The site on this bacterial aminopeptidase P N-terminal domain-containing protein posed a mixed chemical problem: a binder had to cover hydrophobic side chains and a glycine-rich stretch of backbone while accommodating the acidic residues around them. All structures here were computed rather than measured, so every effect on binding is a prediction.

Target sequence: MVEYARRRTQLLAELAPNSIAIIASGTEQLPSLDTYFPCRQDSDFLYLTGFPEPEALLVLLLGRSQGETLLFCREREREKECWEGPRLGPERALSQFGLSDAFPISDLDDNLPGLLGGRERVYFPMGRYAHLDWRLRAHRQAIEEAPGNKRSPEMVDLDYQLWELRQRHFMKLTWRRSERR

Starting binder sequence: MLFDRIKRLFEAAELTPEQKFRARRLLRSAEFDFNLYERGIVDEEKLDELLKRHLEKNRKYLPEVVAEILDN

Here is the predicted structure of the unmutated complex.
């Protein structure tokens, strides 16, 4: 888990202070020619968390320079797990994945106003998941329409920072291999 | 403030392990809402409404002294 925490710290270093970054897990299965995968995970989500389950959301909070890592994920549900397979749940996810906190994904809409309010910027991979786009824009619009003309966060596409982070990682690995000669 | 009362009641209560975990999550969510109040985005009445929503969602796990907040 130290490597994933390092990757998140590297991403946070590219963000403006007083911001929030949100990355969703993959939610769809793609059948293969040989096997059926139970879940196709978002590559950026997996790169930053190592968390294998669908229906999850990574939230990075950045104050002045220090960040917090929150995960929203599926709750343990004994009956569903019996038929669909085990789930880690927020409690074990918190202890195993180097998180600051973990919550049930069902609590997301109850927590988003408090997470978004007062932030200068919201970073997320825009256009990647329609359900995430609509949810975040709805909460931003609610802030803009509140009495008193309160300032809403600027919405910023995270795809460039994610792409650059992975390119830098690749370049470092290539340089080190060349250097070993 | 209701926020401070909720914290004190959870601190004083004898909680089961499941109740401790759920209280931790609830208090973290409450802190996010309190930050809105501190930043002037919501007033105290709105803050209390948000806090009660968190309590209601977790009612069956709340110790009795905390659950009584919802009945008043």
């Amino acid at each position: 888990m130290v490597e994933y925490a390092r990757r998140r710290t590297q991403l946070l270093a590219e963000l403006a202070p007083n911001s929030i970054a949100i990355i969703a897990s993959g939610t769809e299965q793609l059948p293969s020619l040989d096997t059926y995968f139970p879940c196709r995970q978002d590559s950026d989500f997996l790169y930053l968390t190592g968390f294998p389950e669908p229906e999850a959301l990574l939230v990075l909070l950045l104050g002045r320079s220090q960040g917090e890592t929150l995960l929203f994920c599926r709750e343990r549900e004994r009956e569903k797990e019996c038929w669909e397979g085990p789930r880690l749940g927020p409690e074990r996810a918190l202890s195993q994945f180097g998180l600051s906190d973990a919550f049930p994904i069902s609590d997301l809409d109850d927590n988003l106003p408090g997470l978004l309010g007062g932030r200068e910027r919201v970073y997320f991979p825009m256009g990647r998941y329609a359900h995430l786009d609509w949810r975040l824009r709805a909460h931003r619009q609610a802030i803009e329409e509140a009495p008193g003309n309160k300032r809403s966060p600027e919405m910023v596409d995270l795809d460039y920072q994610l792409w650059e982070l992975r390119q830098r990682h690749f370049m470092k690995l290539t340089w080190r291999r060349s250097e070993r000669r | 403030m209701l926020f401070d009362r909720i914290k004190r009641l959870f601190e004083a209560a004898e909680l089961t392990p499941e109740q401790k975990f759920r209280a931790r999550r609830l208090l973290r969510s409450a802190e996010f809402d309190f930050n809105l109040y501190e930043r002037g985005i919501v007033d105290e009445e709105k803050l209390d409404e948000l806090l009660k929503r968190h309590l209601e969602k977790n009612r069956k796990y709340l110790p009795e002294v905390v659950a009584e907040i919802l009945d008043n």

The binder's second helix lay across the site, with a loop and the third helix making further contacts. Every binder residue discussed below has a number under 60, and every target residue a number over 60.

## Mutant 1

p.Arg25Ser/p.Phe32His/p.His54Asp was predicted to weaken binding greatly, and no reliable complex emerged. In the starting binder, Arg25 had formed a salt bridge with target Glu75, Phe32 had rested against Leu70, Phe103, Gly114 and Leu115, and His54 against Asp110. The substitutions removed a charge pair, made a hydrophobic contact polar and put an acid beside an acid. Any of these could have been responsible.

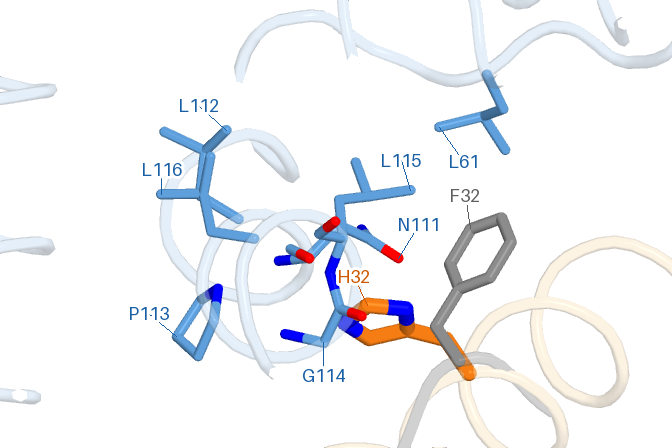
p.Phe32His overlaid on the earlier pose near target Leu61, Gly114 and Leu115, with the old side chain gray, the new one orange and target residues blue. Here and below, any dashes link polar atoms that lie close in one sampled model; the text follows the consensus of the predictions, so the two can differ.

## Mutant 2

With p.Leu36Lys, the modelled interaction got much weaker. Leu36, on the binder's second helix, had covered target Pro113, Gly114 and Gly117, whereas the lysine mutant could not be placed with confidence. That surface probably offered little compensation for burying a charge.

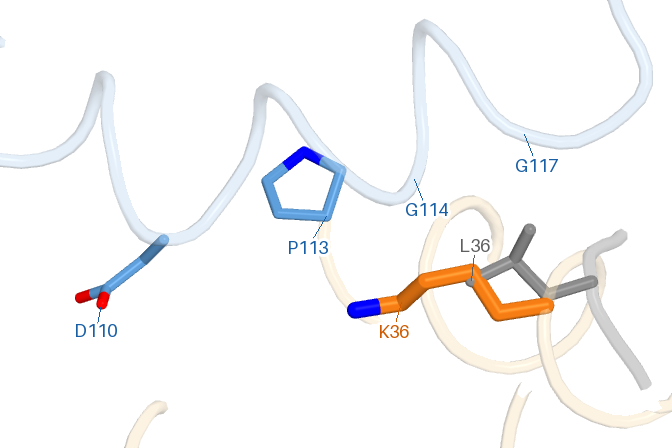
p.Leu36Lys beside target Asp110, Pro113, Gly114 and Gly117.

## Mutant 3

p.Phe32Thr caused a large drop in predicted binding and left the pose uncertain. A short, polar threonine presumably could not fill the hydrophobic patch that the binder's ring had occupied between target Leu70, Phe103 and Leu115.

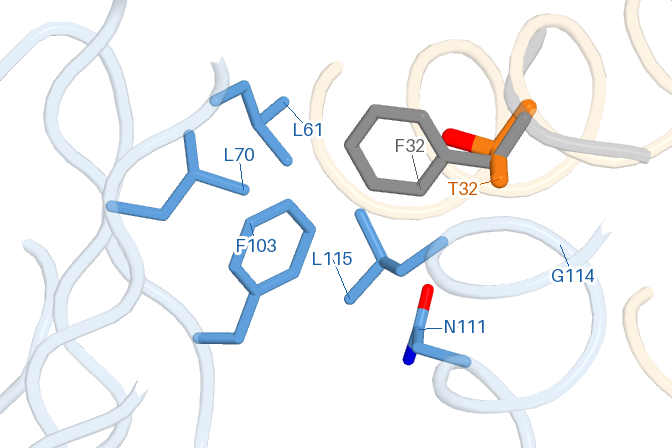
p.Phe32Thr overlaid on the earlier pose near target Leu70, Phe103 and Leu115.

## Mutant 4

The modelled interaction also got far weaker with p.Phe32Arg/p.Arg39Ser/p.Ile41Leu, which had no dependable pose. Binder Arg39 had hydrogen-bonded to the backbone of target Gly117, and Ile41 in the loop had touched Gly117 and Lys150. Putting a charge into the hydrophobic patch at position 32 was a plausible cause, though it was not tested separately.

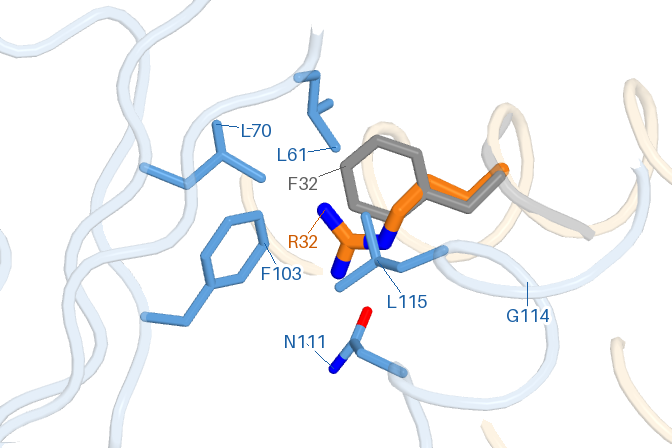
p.Phe32Arg overlaid on the earlier pose near target Leu70, Phe103 and Leu115.

## Mutant 5

p.Phe21His/p.Gly40Glu/p.Val42Ile was predicted to weaken binding. Binder Phe21 had leaned on target Pro90 and Glu91, while histidine kept only Glu91. In the loop, position 40 still just grazed Lys150, and position 42 made no lasting contact. Binder Arg25 gained a salt bridge to Glu91, but Arg24 lost its hydrogen bond to the Ser100 backbone. These mixed changes did not single out a cause.

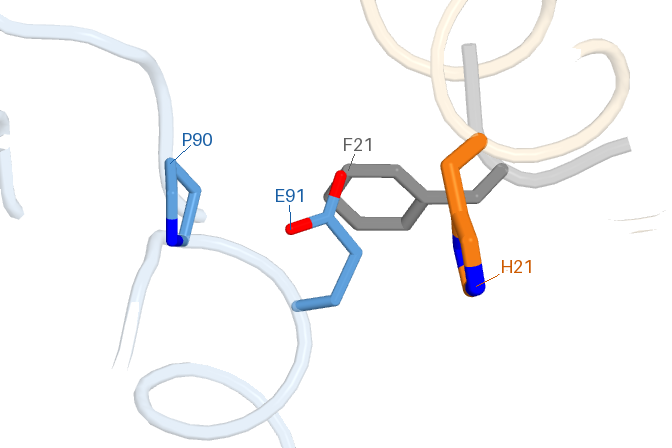
p.Phe21His beside target Pro90 and Glu91.

## Mutant 6

Predicted binding fell sharply with p.Ser29Asp, and the binder no longer settled into a credible pose. Ser29, in the middle of its second helix, had hydrogen-bonded to target Asn111. Aspartate would have brought a negative charge close to target Asp107, suggesting repulsion.

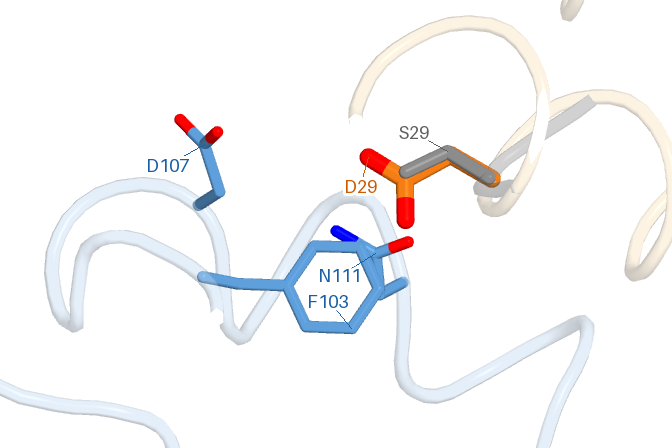
p.Ser29Asp overlaid on the earlier pose near target Phe103, Asp107 and Asn111.

## Mutant 7

p.Ser29Ala/p.Leu36Tyr/p.Lys57Arg made the modelled interaction much weaker, with no trustworthy placement. Alanine removed the hydroxyl that had bonded to target Asn111, and tyrosine put a bulky ring where leucine had met Pro113 and Gly114. Arginine preserved the charge that Lys57, on the binder's third helix, had paired with Asp107 and Asp110. This mutant alone could not separate the effects.

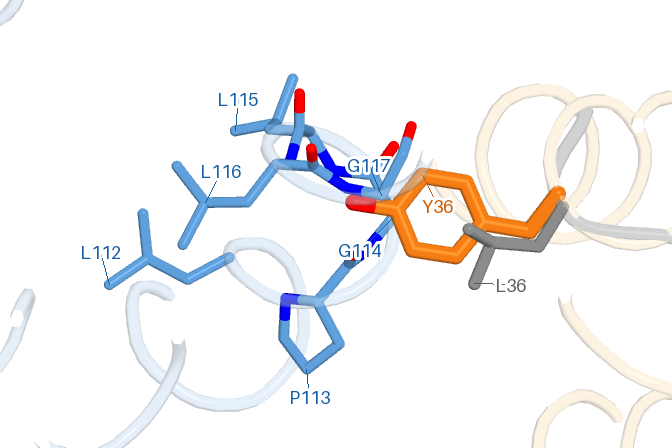
p.Leu36Tyr overlaid on the earlier pose near target Pro113, Gly114 and Gly117.

## Mutant 8

p.Phe32Ile was predicted to weaken binding, though less severely than threonine had. Isoleucine still touched target Gly114 and Leu115 but fell short of Leu70 and Phe103. Hydrophobicity seemed enough to preserve a pose, while spanning the patch apparently took the larger ring.

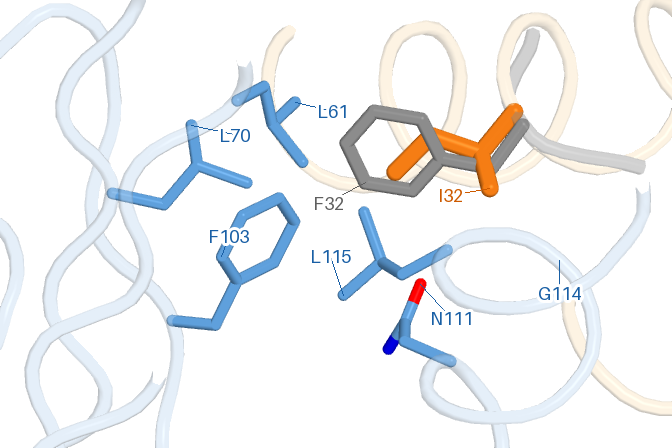
p.Phe32Ile among target Leu70, Phe103, Gly114 and Leu115.

## Mutant 9

On its own, p.Leu36Tyr weakened predicted binding greatly and left the complex ill defined. The target's backbone around Pro113 and Gly114 probably allowed too little room for the ring. This substitution was thus sufficient to account for mutant 7, and the starting binder remained the best design so far.

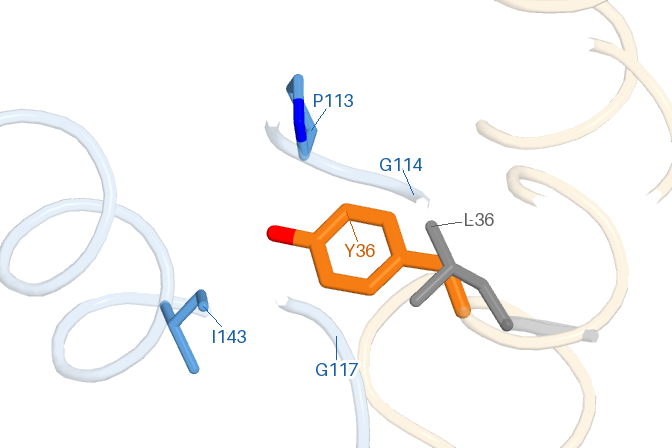
p.Leu36Tyr beside target Pro113, Gly114, Gly117 and Ile143.

## Mutant 10

With p.Ser29Gln, the modelled interaction got stronger. Glutamine kept serine's hydrogen bond to target Asn111, added one to Asp107 and lay against Phe103 and Asn111. Unlike aspartate, its longer, neutral side chain could donate a hydrogen bond to the acid, which likely outweighed binder Phe32 losing Leu70 and Arg28 losing close contact with Asp101. Gln29 was carried forward in the best design so far.

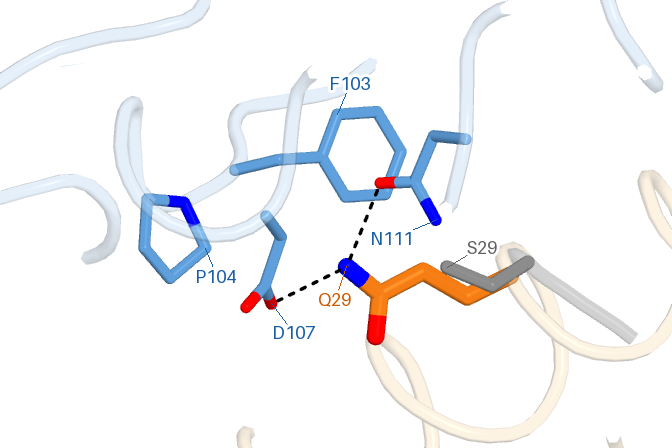
p.Ser29Gln among target Phe103, Pro104, Asp107 and Asn111.

## Mutant 11

p.Leu36Phe, made on the Gln29 design, was predicted to weaken binding greatly. Leucine's contacts with target Pro113 and Gly114 gave way to an unresolved pose. Since phenylalanine lacks tyrosine's hydroxyl, the ring's bulk or shape looked like the shared problem.

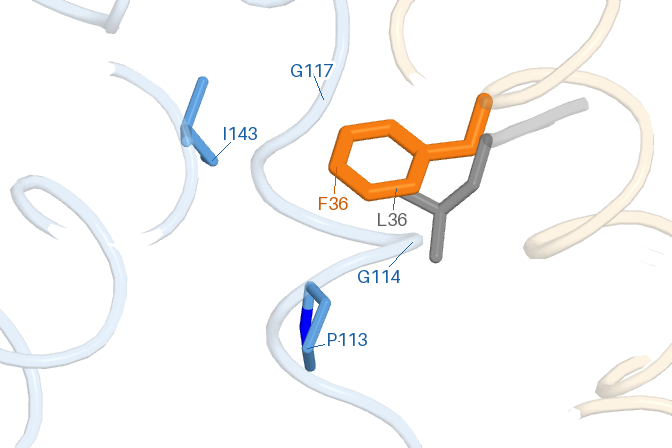
p.Leu36Phe beside target Pro113, Gly114, Gly117 and Ile143.

## Mutant 12

The modelled interaction got weaker with p.Arg24Tyr/p.Asp33Ala/p.Leu36Val. All were on the binder's second helix. Tyr24 hydrogen-bonded to target Asp101 but gave up arginine's salt bridge and its bond to the Ser100 backbone, and Ala33 lost a glancing contact with Asp110. Val36 reached only Pro113, and binder Phe32 also parted from Gly114. Both the lost charge pair and the looser packing may have contributed.

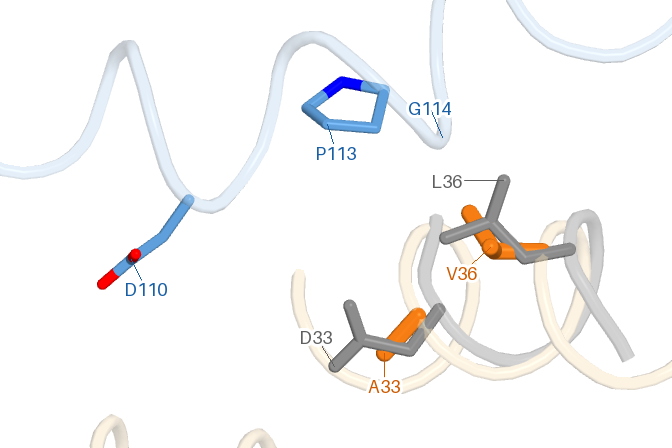
p.Leu36Val and p.Asp33Ala beside target Asp110, Pro113 and Gly114.

## Mutant 13

p.Phe21Val/p.His54Arg/p.Asn58Met was predicted to strengthen binding. On the binder's third helix, His54 had by now only brushed target Asn111, whereas arginine hydrogen-bonded to it and to the Asp110 backbone. Position 58 stayed clear of the target, and Val21 kept Glu91 but not Pro90. Elsewhere, binder Arg25 gained a salt bridge to Glu91 and Gln29 lost its hydrogen bond to Asn111. Arginine's reach was an attractive explanation, but no substitution was isolated, and all three passed into the best design so far.

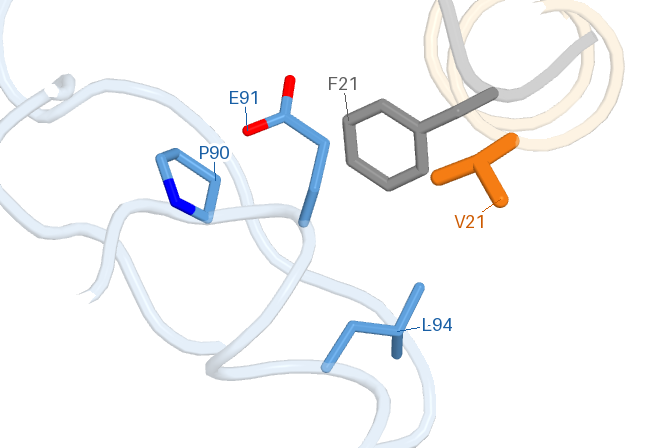
p.Phe21Val beside target Pro90, Glu91 and Leu94.

## Mutant 14

Adding p.Arg39Gln made the modelled interaction stronger again. At the end of the binder's second helix, arginine had been touching only target Gly118. Glutamine lay against both Gly117 and Gly118, and binder Ile41 came into contact with Gly117. The shorter, neutral side chain probably fitted this loop more closely, and it removed a positive charge that had sat near target Arg119 in the starting complex. Gln39 was kept.

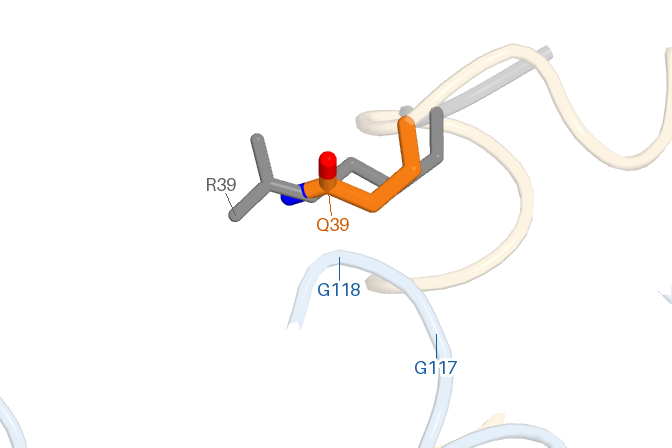
p.Arg39Gln beside target Gly117 and Gly118.

## Mutant 15

p.Arg22Trp/p.Arg25Lys/p.Gly40Arg brought a steep fall in predicted binding. Binder Arg25 had formed salt bridges with target Glu75 and Glu91 while lying over Phe103 and Pro104. Lysine kept Phe103 but turned to Asp101 and the Ala102 backbone. Positions 22 and 40 remained marginal, while binder Ile41 shifted from Gly117 and Lys150 to Ala146. Lysine may have been unable to link the glutamates as arginine's broad guanidinium group had, though the other substitutions could also have disturbed the fit.

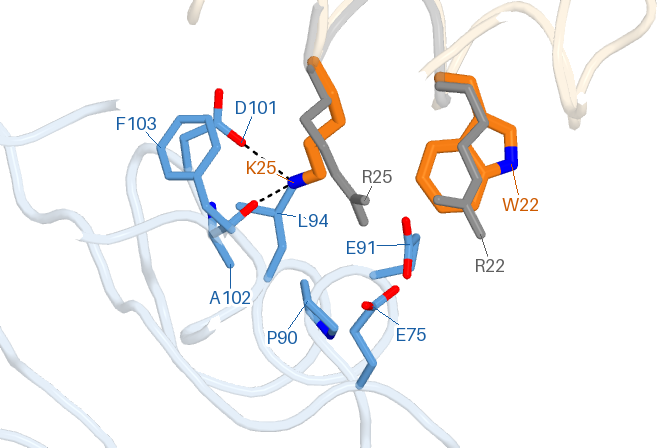
p.Arg25Lys and p.Arg22Trp near target Glu75, Glu91, Asp101 and Phe103.

## Mutant 16

With p.Val21Lys/p.Arg24Leu/p.Ile41Leu, the modelled interaction got far weaker and no convincing pose remained. Binder Val21 had touched target Glu91, Arg24 had paired with Asp101, and Ile41 had nestled among Gly117, Ile143 and Lys150. Losing the salt bridge or reshaping the loop contact could each have mattered. Leu41 had also appeared in mutant 4, but was never tested alone.

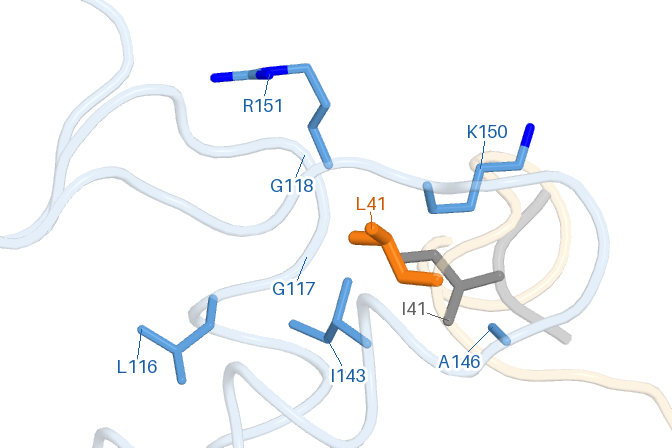
p.Ile41Leu overlaid on the earlier pose near target Gly117, Ile143 and Lys150.

## Mutant 17

p.Ile41Thr was predicted to weaken binding. Threonine touched target Ala146 instead of Gly117, Ile143 and Lys150. Binder Arg28 gained a salt bridge to Asp101 and Gln39 a backbone hydrogen bond to Lys150, but Arg25 lost its bridge to Glu75, Phe32 left Gly114 and Arg54 loosened against Asp110. Isoleucine's larger nonpolar side chain seemed to steady the wider interface, and it was retained.

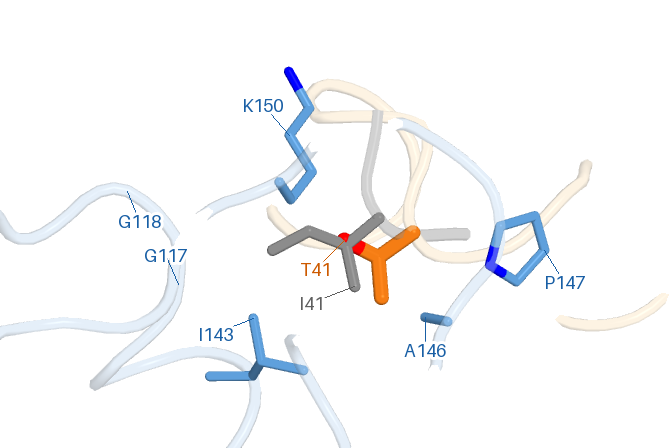
p.Ile41Thr among target Gly117, Ile143, Ala146 and Lys150.

## What the predictions favored

The overall best was mutant 14, which differed from the start by p.Phe21Val/p.Ser29Gln/p.Arg39Gln/p.His54Arg/p.Asn58Met. It had a confidently modelled interface and was predicted to bind far more strongly than the starting binder.

Final binder sequence: MLFDRIKRLFEAAELTPEQKVRARRLLRQAEFDFNLYEQGIVDEEKLDELLKRRLEKMRKYLPEVVAEILDN

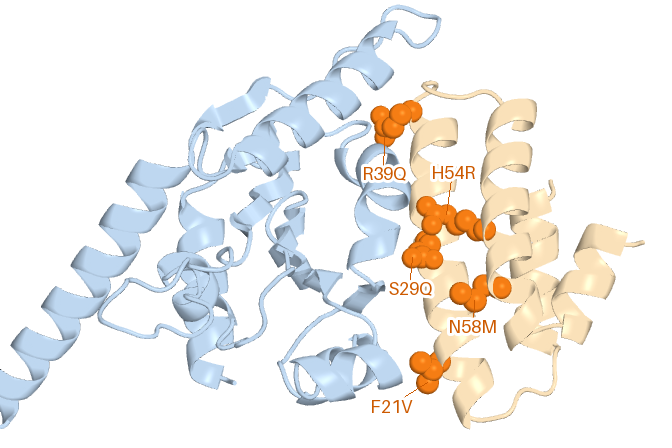
The final complex, with the target pale blue, the binder pale orange and side chains that differ from the start shown as orange spheres.

The predictions favored a closely fitted hydrophobic center: binder Phe32 over target Phe103 and Leu115, Leu36 against Pro113 and Gly114, and Ile41 beside Ile143. They favored neutral glutamines at binder position 29, reaching Asp107, and at 39, against Gly117 and Gly118.

Around this center, binder Arg24, Arg25, Arg28 and Lys57 paired with target Asp101, Glu75 and Glu91, Glu68, and Asp110 respectively, while Arg54 hydrogen-bonded to the Asp110 backbone and Asn111. None of these basic residues was tested singly, so their individual worth was less certain. The clearest things to avoid in the binder were smaller or polar side chains at 32, an aromatic ring or lysine at 36, an acid at 29 and threonine at 41.